An arginine sits on a loop of the target, just ahead of a proline, a tyrosine and another proline, offering a binder both a positive charge and a long flank to lean against. The target was adenine phosphoribosyltransferase from a Candidatus Methanomethylophilaceae archaeon, and the binder was an 85-residue miniprotein.

Target sequence: MEEIVKKGDYLALFSDAGAYEETMKGYMGMFDREVFDVILVSDKASSMFAAVLADRFKKCLIFDPKDVCKGCKVLIMADSLGDGQCLKKTAEAVEAQGGEVLRIGCIVEKSSEGARKSKLLRPYPFEALVLI

Starting binder: SFSLNEARAIFQRKLTELLNHVEDVLNDDDPTEEKTVLQKIYRKRLARIEKNFADVPQAVSPGDRAVLQALIDSIRTKIDTLLAQ

A model of the two together, with the target as the first chain:
Amino acid sequence: MEEIVKKGDYLALFSDAGAYEETMKGYMGMFDREVFDVILVSDKASSMFAAVLADRFKKCLIFDPKDVCKGCKVLIMADSLGDGQCLKKTAEAVEAQGGEVLRIGCIVEKSSEGARKSKLLRPYPFEALVLI
Amino acid sequence: SFSLNEARAIFQRKLTELLNHVEDVLNDDDPTEEKTVLQKIYRKRLARIEKNFADVPQAVSPGDRAVLQALIDSIRTKIDTLLAQ
């Protein structure tokens, strides 16, 4: 898994059975025992994983924060976490609809790009499968 | 779908993530208004984790439960300290 993610070829995670299983176990661990209503995602590779997860959890998948209902508990998925600006915008858009962001899950966190130093995501739990 | 040992490890990881956020705020000179908002958010996050912990049946040995409870209590104290004089 880590070698594929380091190359930035996130779709290749589907082509290696061991990497796919490791990735899915990682996501299942991120979201275990979270009481959520919907998964929100827009990135290509994360959208494919989100579809599998939504089926396993029997939850809806959405692609636009505007589809969030008031009182909805939202898991956000993305391919990468850089400085956190895009994910902050997405989280704020969820909140503007009356939703609650329970957790943000990424395939990779690019530690040098400074999401933790920027303070942007302090209100939100976030995790990544791989740190680089 | 996870074993009881895996559930304990997942729960501890979520607590450690929250602890890291709380410690980052404790070490910064953020405005009191921002810390007030974050304190409320972190209390809610901790309460959700505590509720999920209480819902795990005989998942955790008495010793493991004591360790996780001590971690929860430490995090709560640090959250309460965000606005302390």
């Amino acid at each position: 898994m880590e070698e594929i993610v380091k190359k930035g070829d996130y779709l290749a995670l589907f082509s290696d059975a061991g990497a796919y299983e490791e990735t899915m176990k990682g996501y299942m661990g991120m979201f275990d025992r979270e009481v959520f209503d919907v998964i929100l995602v827009s990135d290509k590779a994360s959208s494919m994983f989100a579809a599998v997860l939504a089926d396993r959890f029997k939850k809806c998948l959405i692609f636009d924060p505007k589809d969030v209902c008031k009182g909805c508990k939202v898991l956000i998925m993305a391919d990468s976490l850089g400085d956190g600006q895009c994910l902050k915008k997405t989280a704020e858009a969820v909140e503007a609809q009356g939703g609650e962001v329970l957790r943000i899950g990424c395939i990779v966190e690019k530690s040098s790009e400074g999401a933790r130093k920027s303070k942007l995501l302090r209100p939100y739990p976030f995790e990544a499968l791989v740190l680089i | 779908s996870f074993s009881l040992n895996e559930a304990r490890a997942i729960f501890q990881r979520k607590l450690t993530e929250l602890l890291n956020h709380v410690e980052d705020v404790l070490n910064d000179d953020d405005p009191t208004e921002e810390k007030t908002v974050l304190q409320k958010i972190y209390r809610k996050r901790l309460a959700r984790i505590e509720k999920n912990f209480a819902d795990v049946p005989q998942a955790v040995s008495p010793g493991d439960r004591a360790v996780l409870q001590a971690l929860i209590d430490s995090i709560r104290t640090k959250i309460d300290t965000l606005l302390a004089q």

Nothing here was measured: the structures were computed, and the effect of each change was inferred from those models.

That arginine was the target's Arg122, and two binder helices and their connecting loop met the surface around it. Every change was made to the binder's best design so far, which I'll call the baseline.

Consider first I10H with R45F. Ile10 rested on the target's Gly29, while Arg45 lay against its Pro125 and hydrogen-bonded to its Arg122 backbone. Predicted affinity fell far below the baseline's. No dependable complex emerged, though phenylalanine plainly could not supply that hydrogen bond.

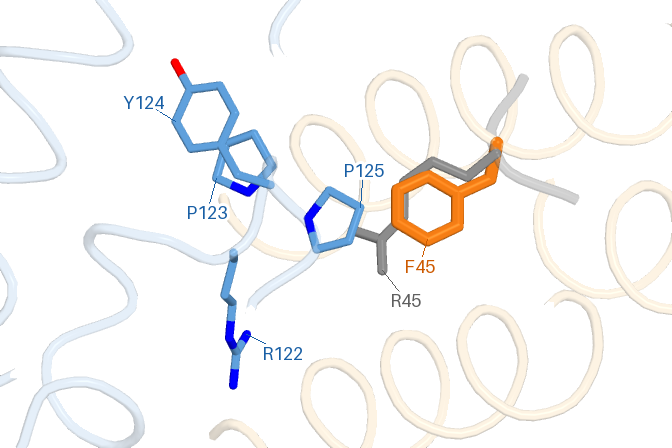
R45F near the target's Arg122 and Pro125, with the old side chain gray, the new one orange and target residues blue. These views use one predicted model apiece and draw its polar contacts as dashes; the text counts only contacts that most of the models share.

The next candidate combined I41F and R45Y, replacing the same arginine and an isoleucine that touched the target's Pro123. It was predicted to bind much more loosely. Its placement was uncertain; two aromatic rings may have crowded the proline loop.

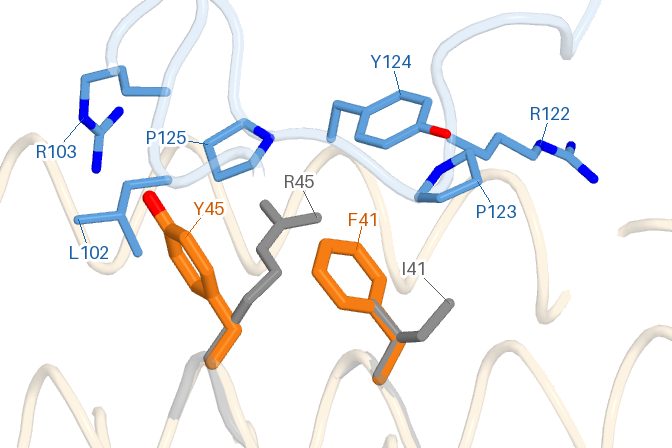
I41F and R45Y, overlaid on the earlier pose, near the target's Pro123 and Pro125.

Then came E17I and L38I. Glu17 met the target's Pro125 and hydrogen-bonded to its Phe126 backbone; Leu38 leaned on its Arg122 and Pro123. The computed verdict on binding: greatly worsened. The docking was unresolved, but isoleucine at 17 would forfeit the hydrogen bond.

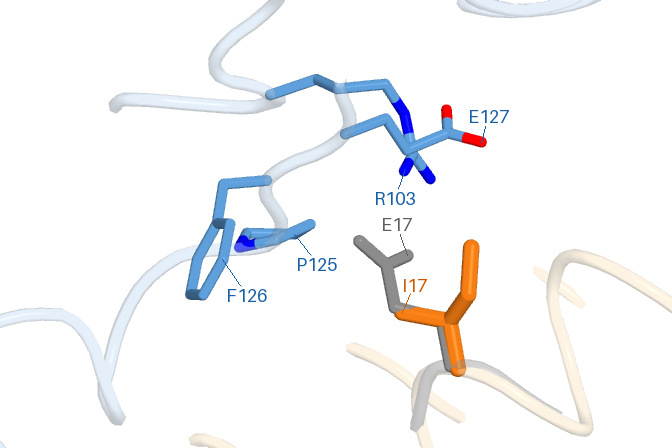
E17I, overlaid on the earlier pose, near the target's Pro125 and Phe126.

R13Q and K14I replaced residues that formed salt bridges with the target's Glu127 and Glu34, respectively, and hydrogen-bonded to its backbone. This candidate badly underperformed the baseline in the prediction. No reliable arrangement appeared, perhaps because both acids had lost their positive partners.

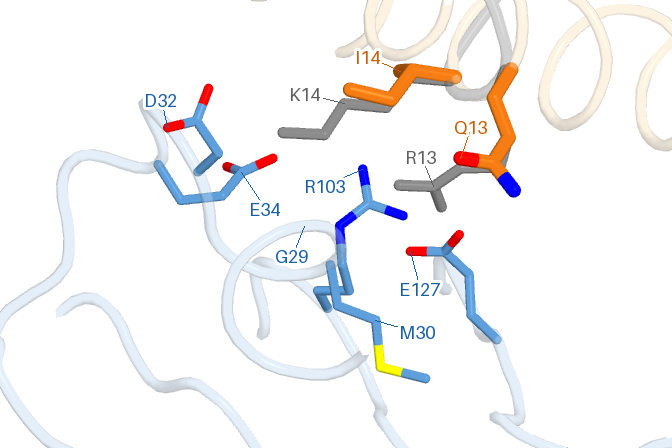
R13Q and K14I, overlaid on the earlier pose, near the target's Glu34 and Glu127.

Take D30E with K44Y. Asp30, in the binder's loop, paired with the target's Lys119 and Arg122, and Lys44 with its Glu100. Predicted affinity was lowered. The complex could not be placed with confidence. Glutamate kept the charge with a longer reach and tyrosine removed one, so either could have mattered.

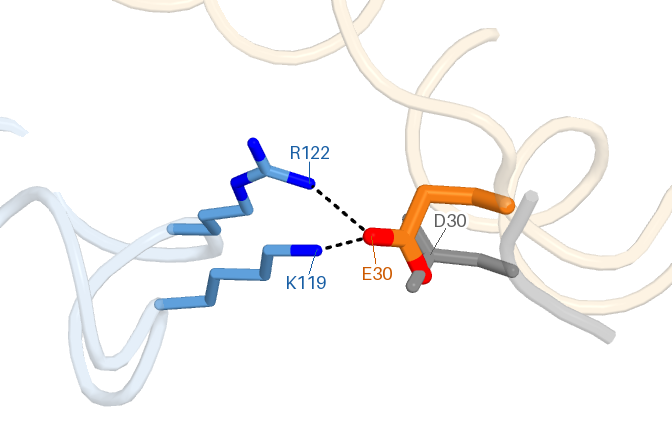
D30E beside the target's Lys119 and Arg122.

D28N and R45A changed the loop's other aspartate, also paired with the target's Lys119 and Arg122, and the arginine over its Pro125. Binding was expected to be far looser. No settled geometry resulted; plausibly a neutral amide and a methyl group gave up too much charge and surface.

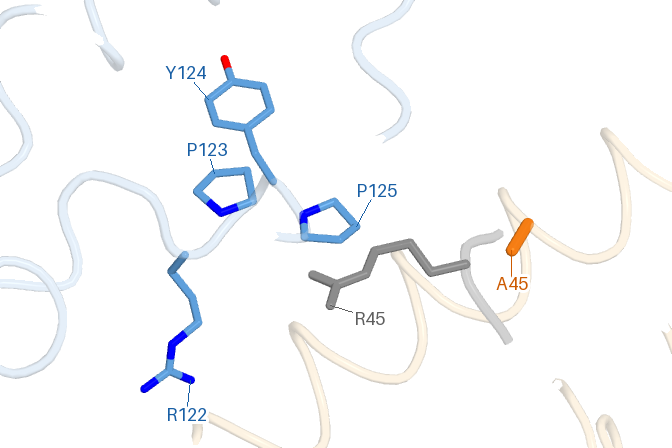
R45A near the target's Arg122 and Pro125.

L38I returned alongside R45L, both at positions touching the target's stretch from Arg122 to Pro125. Modelled binding worsened sharply. Again the position was indeterminate. Leucine's nonpolar bulk may not replace arginine's reach and polar tip, although the altered branching at 38 could also have been responsible.

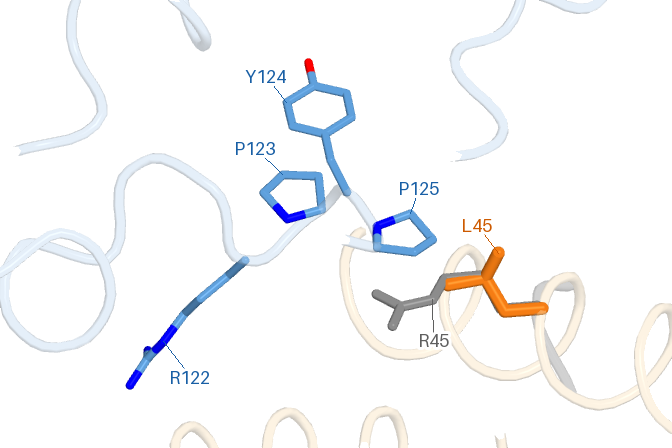
R45L, overlaid on the earlier pose, near the target's Arg122 and Pro125.

E50L and F53Y altered two second-helix residues with no consistent target contact. This candidate far outperformed the baseline in the prediction, and both changes were carried forward. Tyr53 hydrogen-bonded to the target's Asp32, backbone included, and lay against its Arg33, which gained a salt bridge from the binder's Asp55. Some contacts lapsed, including Arg45's bond to the target's Arg122 backbone. The added hydroxyl may have anchored this edge, but Leu50, still off the interface, could have helped by favoring the helix.

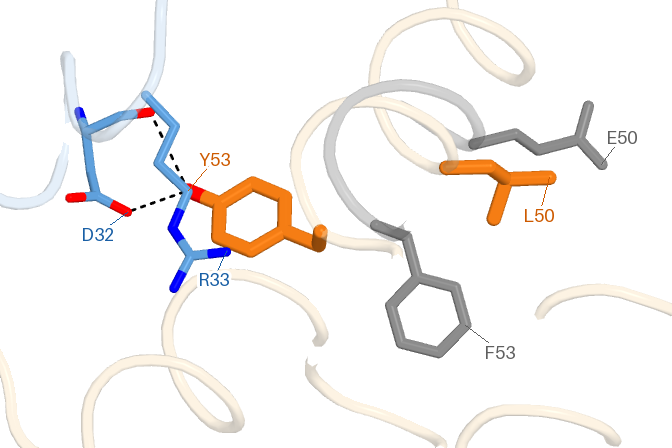
E50L and F53Y, with the target's Asp32 and Arg33.

Now consider D28S with D55G, removing acids paired with the target's Lys119 and Arg122, and with its Arg33, respectively. Predicted affinity dropped steeply. Ser28 only grazed Arg122, Gly55 made no lasting contact, and the binder shifted. Losing charge pairs at separate edges probably loosened its register.

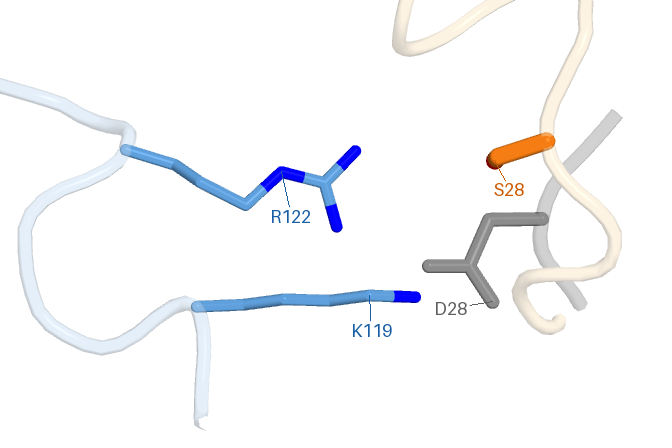
D28S beside the target's Lys119 and Arg122.

F2A and R13P came next. Phe2 covered the target's Lys25, Met28, Gly29 and Asp32, and Arg13 paired with its Glu127. The prediction was for much looser binding. Neither replacement held on to the target, and neighboring salt bridges disappeared. Alanine presumably left the patch bare, while proline may have distorted the first helix.

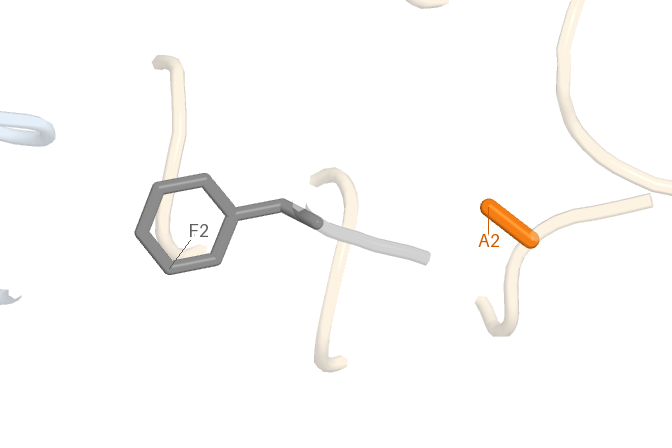
F2A, with the old binder overlaid on the new pose and no target residue close enough to draw.

K44L and R45I replaced the lysine paired with the target's Glu100 and the arginine on its Pro125, by now hydrogen-bonded to its Pro123 backbone. The computed verdict: greatly worsened. No trustworthy complex formed in the model, and nonpolar side chains could have provided neither polar interaction.

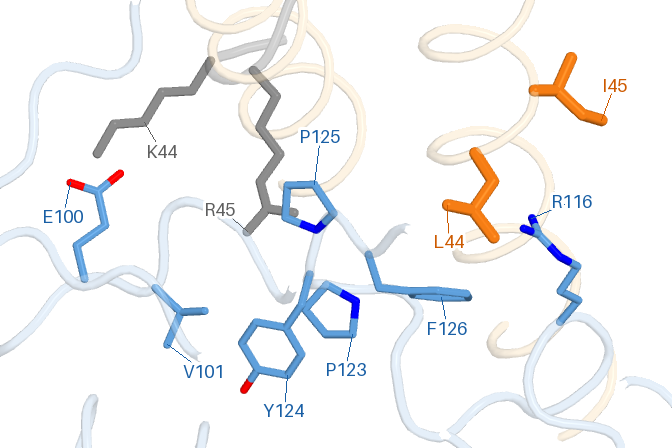
K44L and R45I, overlaid on the earlier pose, near the target's Glu100, Pro123 and Pro125.

R13H and K14G revisited the partners of the target's Glu127 and Glu34; Lys14 also bonded to its Met30 and Asp32 backbone. This candidate underperformed the baseline computationally. His13 managed a hydrogen bond to Glu127, but Gly14 lost contact. The binder's Arg48 picked up the target's Glu34, which may have cushioned the loss.

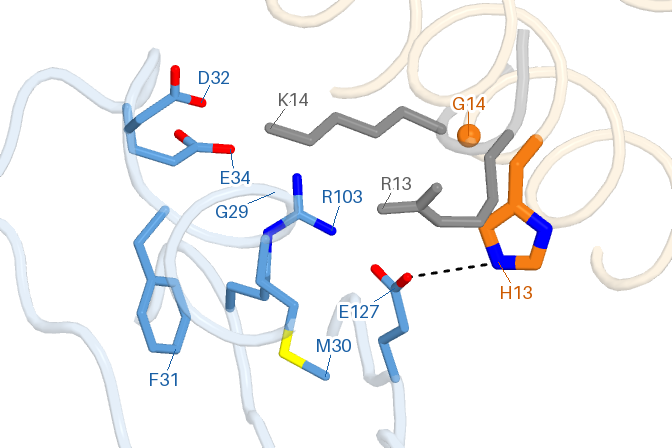
R13H and K14G near the target's Asp32, Glu34 and Glu127.

Consider T16N with H21Q. Thr16 had no regular target contact, and His21 rested against the target's Phe126. Predicted affinity was greatly lowered. Asn16 stayed off the interface, Gln21 merely brushed the target's Arg122 loop and Phe126, and the distant binder Phe2 lost contacts. Weaker packing or asparagine's poor fit to helices might have contributed, but the contacts did not explain so large a drop.

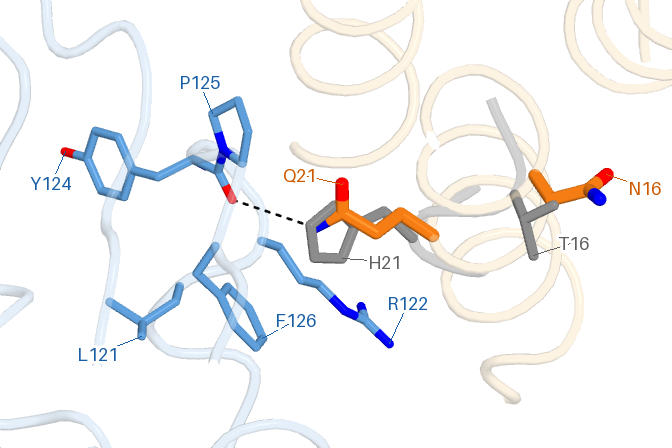
T16N and H21Q, with the target's Arg122, Tyr124 and Phe126.

D28R and R45P changed the aspartate facing the target's Lys119 and Arg122 and the arginine over its Pro125. Far looser binding was predicted. The binder found no convincing position. Arginine at 28 would face like charges, and proline would probably disrupt the second helix.

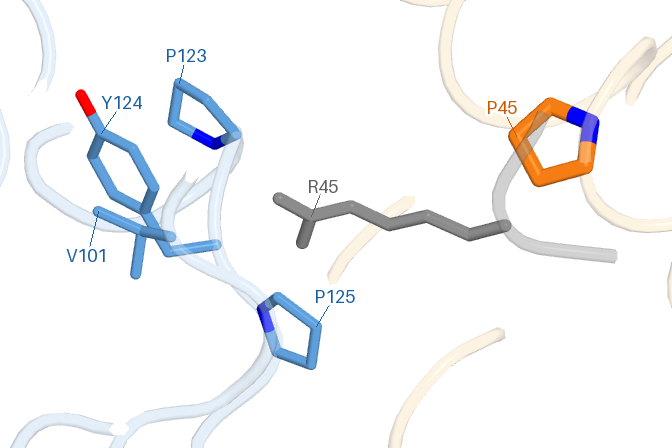
R45P, overlaid on the earlier pose, near the target's Pro123 and Pro125.

H21M and Y53H replaced the histidine against the target's Phe126 and the tyrosine engaging its Asp32 and Arg33. Predicted binding improved, and this candidate became the baseline. Met21 settled against the target's Arg122, and His53 stayed on its Arg33 without tyrosine's hydrogen bonds. Flexible, nonpolar methionine may suit arginine's flank better than histidine or glutamine, although neither change was tested alone. Those hydrogen bonds were apparently dispensable in this combination.

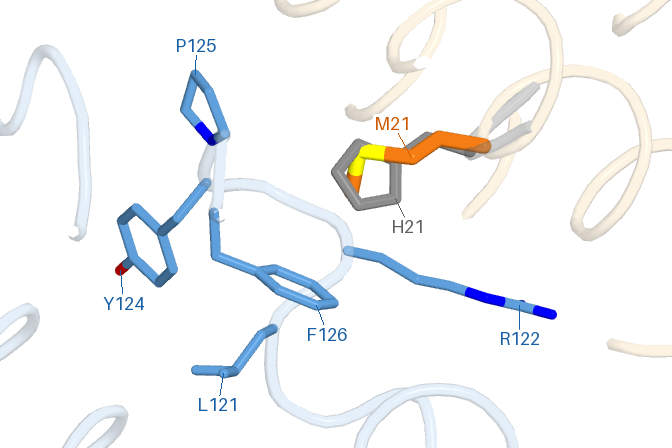
H21M near the target's Arg122 and Phe126.

I10V and R13I changed the isoleucine on the target's Gly29 and Asp32 and the arginine paired with its Glu127. This candidate fell far short of the baseline in the prediction. The binder slid, Val10 meeting the target's Arg33 and Ile13 just skimming it. A smaller side chain and a missing salt bridge probably left the first helix poorly located.

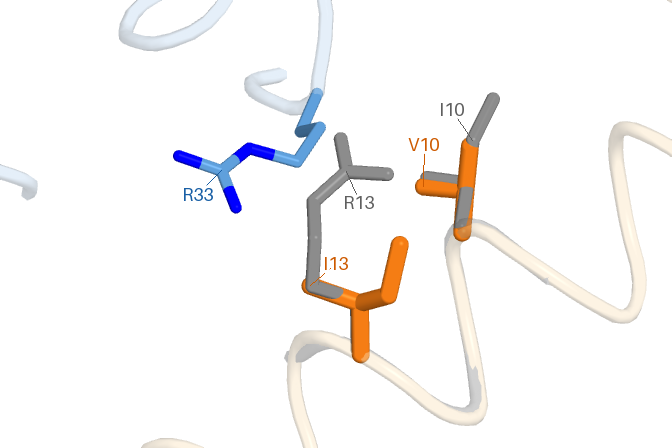
I10V and R13I near the target's Arg33, with the old binder overlaid on the new pose.

Take F2L with I41M, replacing the ring spread from the target's Lys25 to Asp32 and the isoleucine on its Pro123. Predicted affinity was much lower. Met41 still touched Pro123, but Leu2 reached only Asp32. That suggested the broad ring mattered, as with alanine earlier, without clearing methionine of blame.

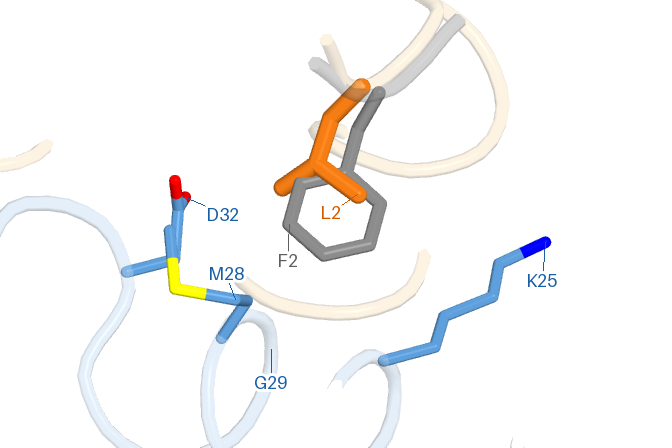
F2L near the target's Lys25, Met28, Gly29 and Asp32.

The best design overall carried H21M, E50L and F53H, the last by way of tyrosine. It was predicted to bind far better than the start, with a confidently modelled interface.

Final binder: SFSLNEARAIFQRKLTELLNMVEDVLNDDDPTEEKTVLQKIYRKRLARILKNHADVPQAVSPGDRAVLQALIDSIRTKIDTLLAQ

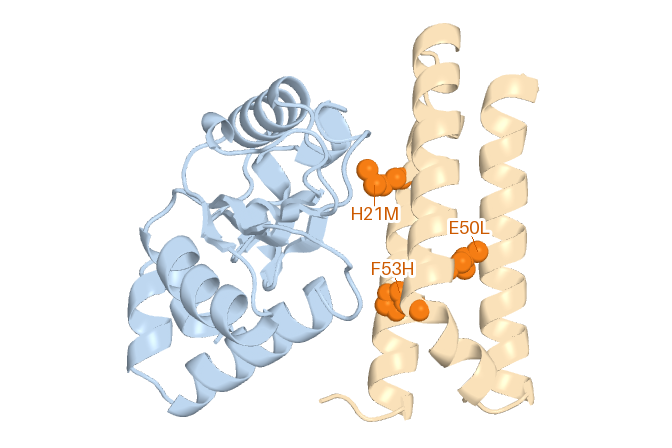
The final complex, with the target pale blue, the binder pale orange and side chains differing from the start as orange spheres.

So what did this target want? Changes always came in pairs, so these preferences remain inferences. Around the target's Arg122 and Lys119, the predictions favored binder aspartates at 28 and 30. They favored nonpolar Met21 and Leu38 along that arginine, Ile41 on the target's Pro123 and Arg45 over its Pro125. Positive side chains at binder positions 13, 14 and 44 suited the target's Glu127, Glu34 and Glu100, respectively.

Near the target's Gly29, the predictions favored a broad ring at binder position 2 and isoleucine at 10. Against its Arg33, they favored a polar ring at 53 and an acid at 55, with leucine at 50 away from the interface. They argued against stripping or reversing paired charges, shrinking the ring at 2, putting proline or glycine into the helices, and replacing Arg45, since every candidate that did so was predicted to bind worse.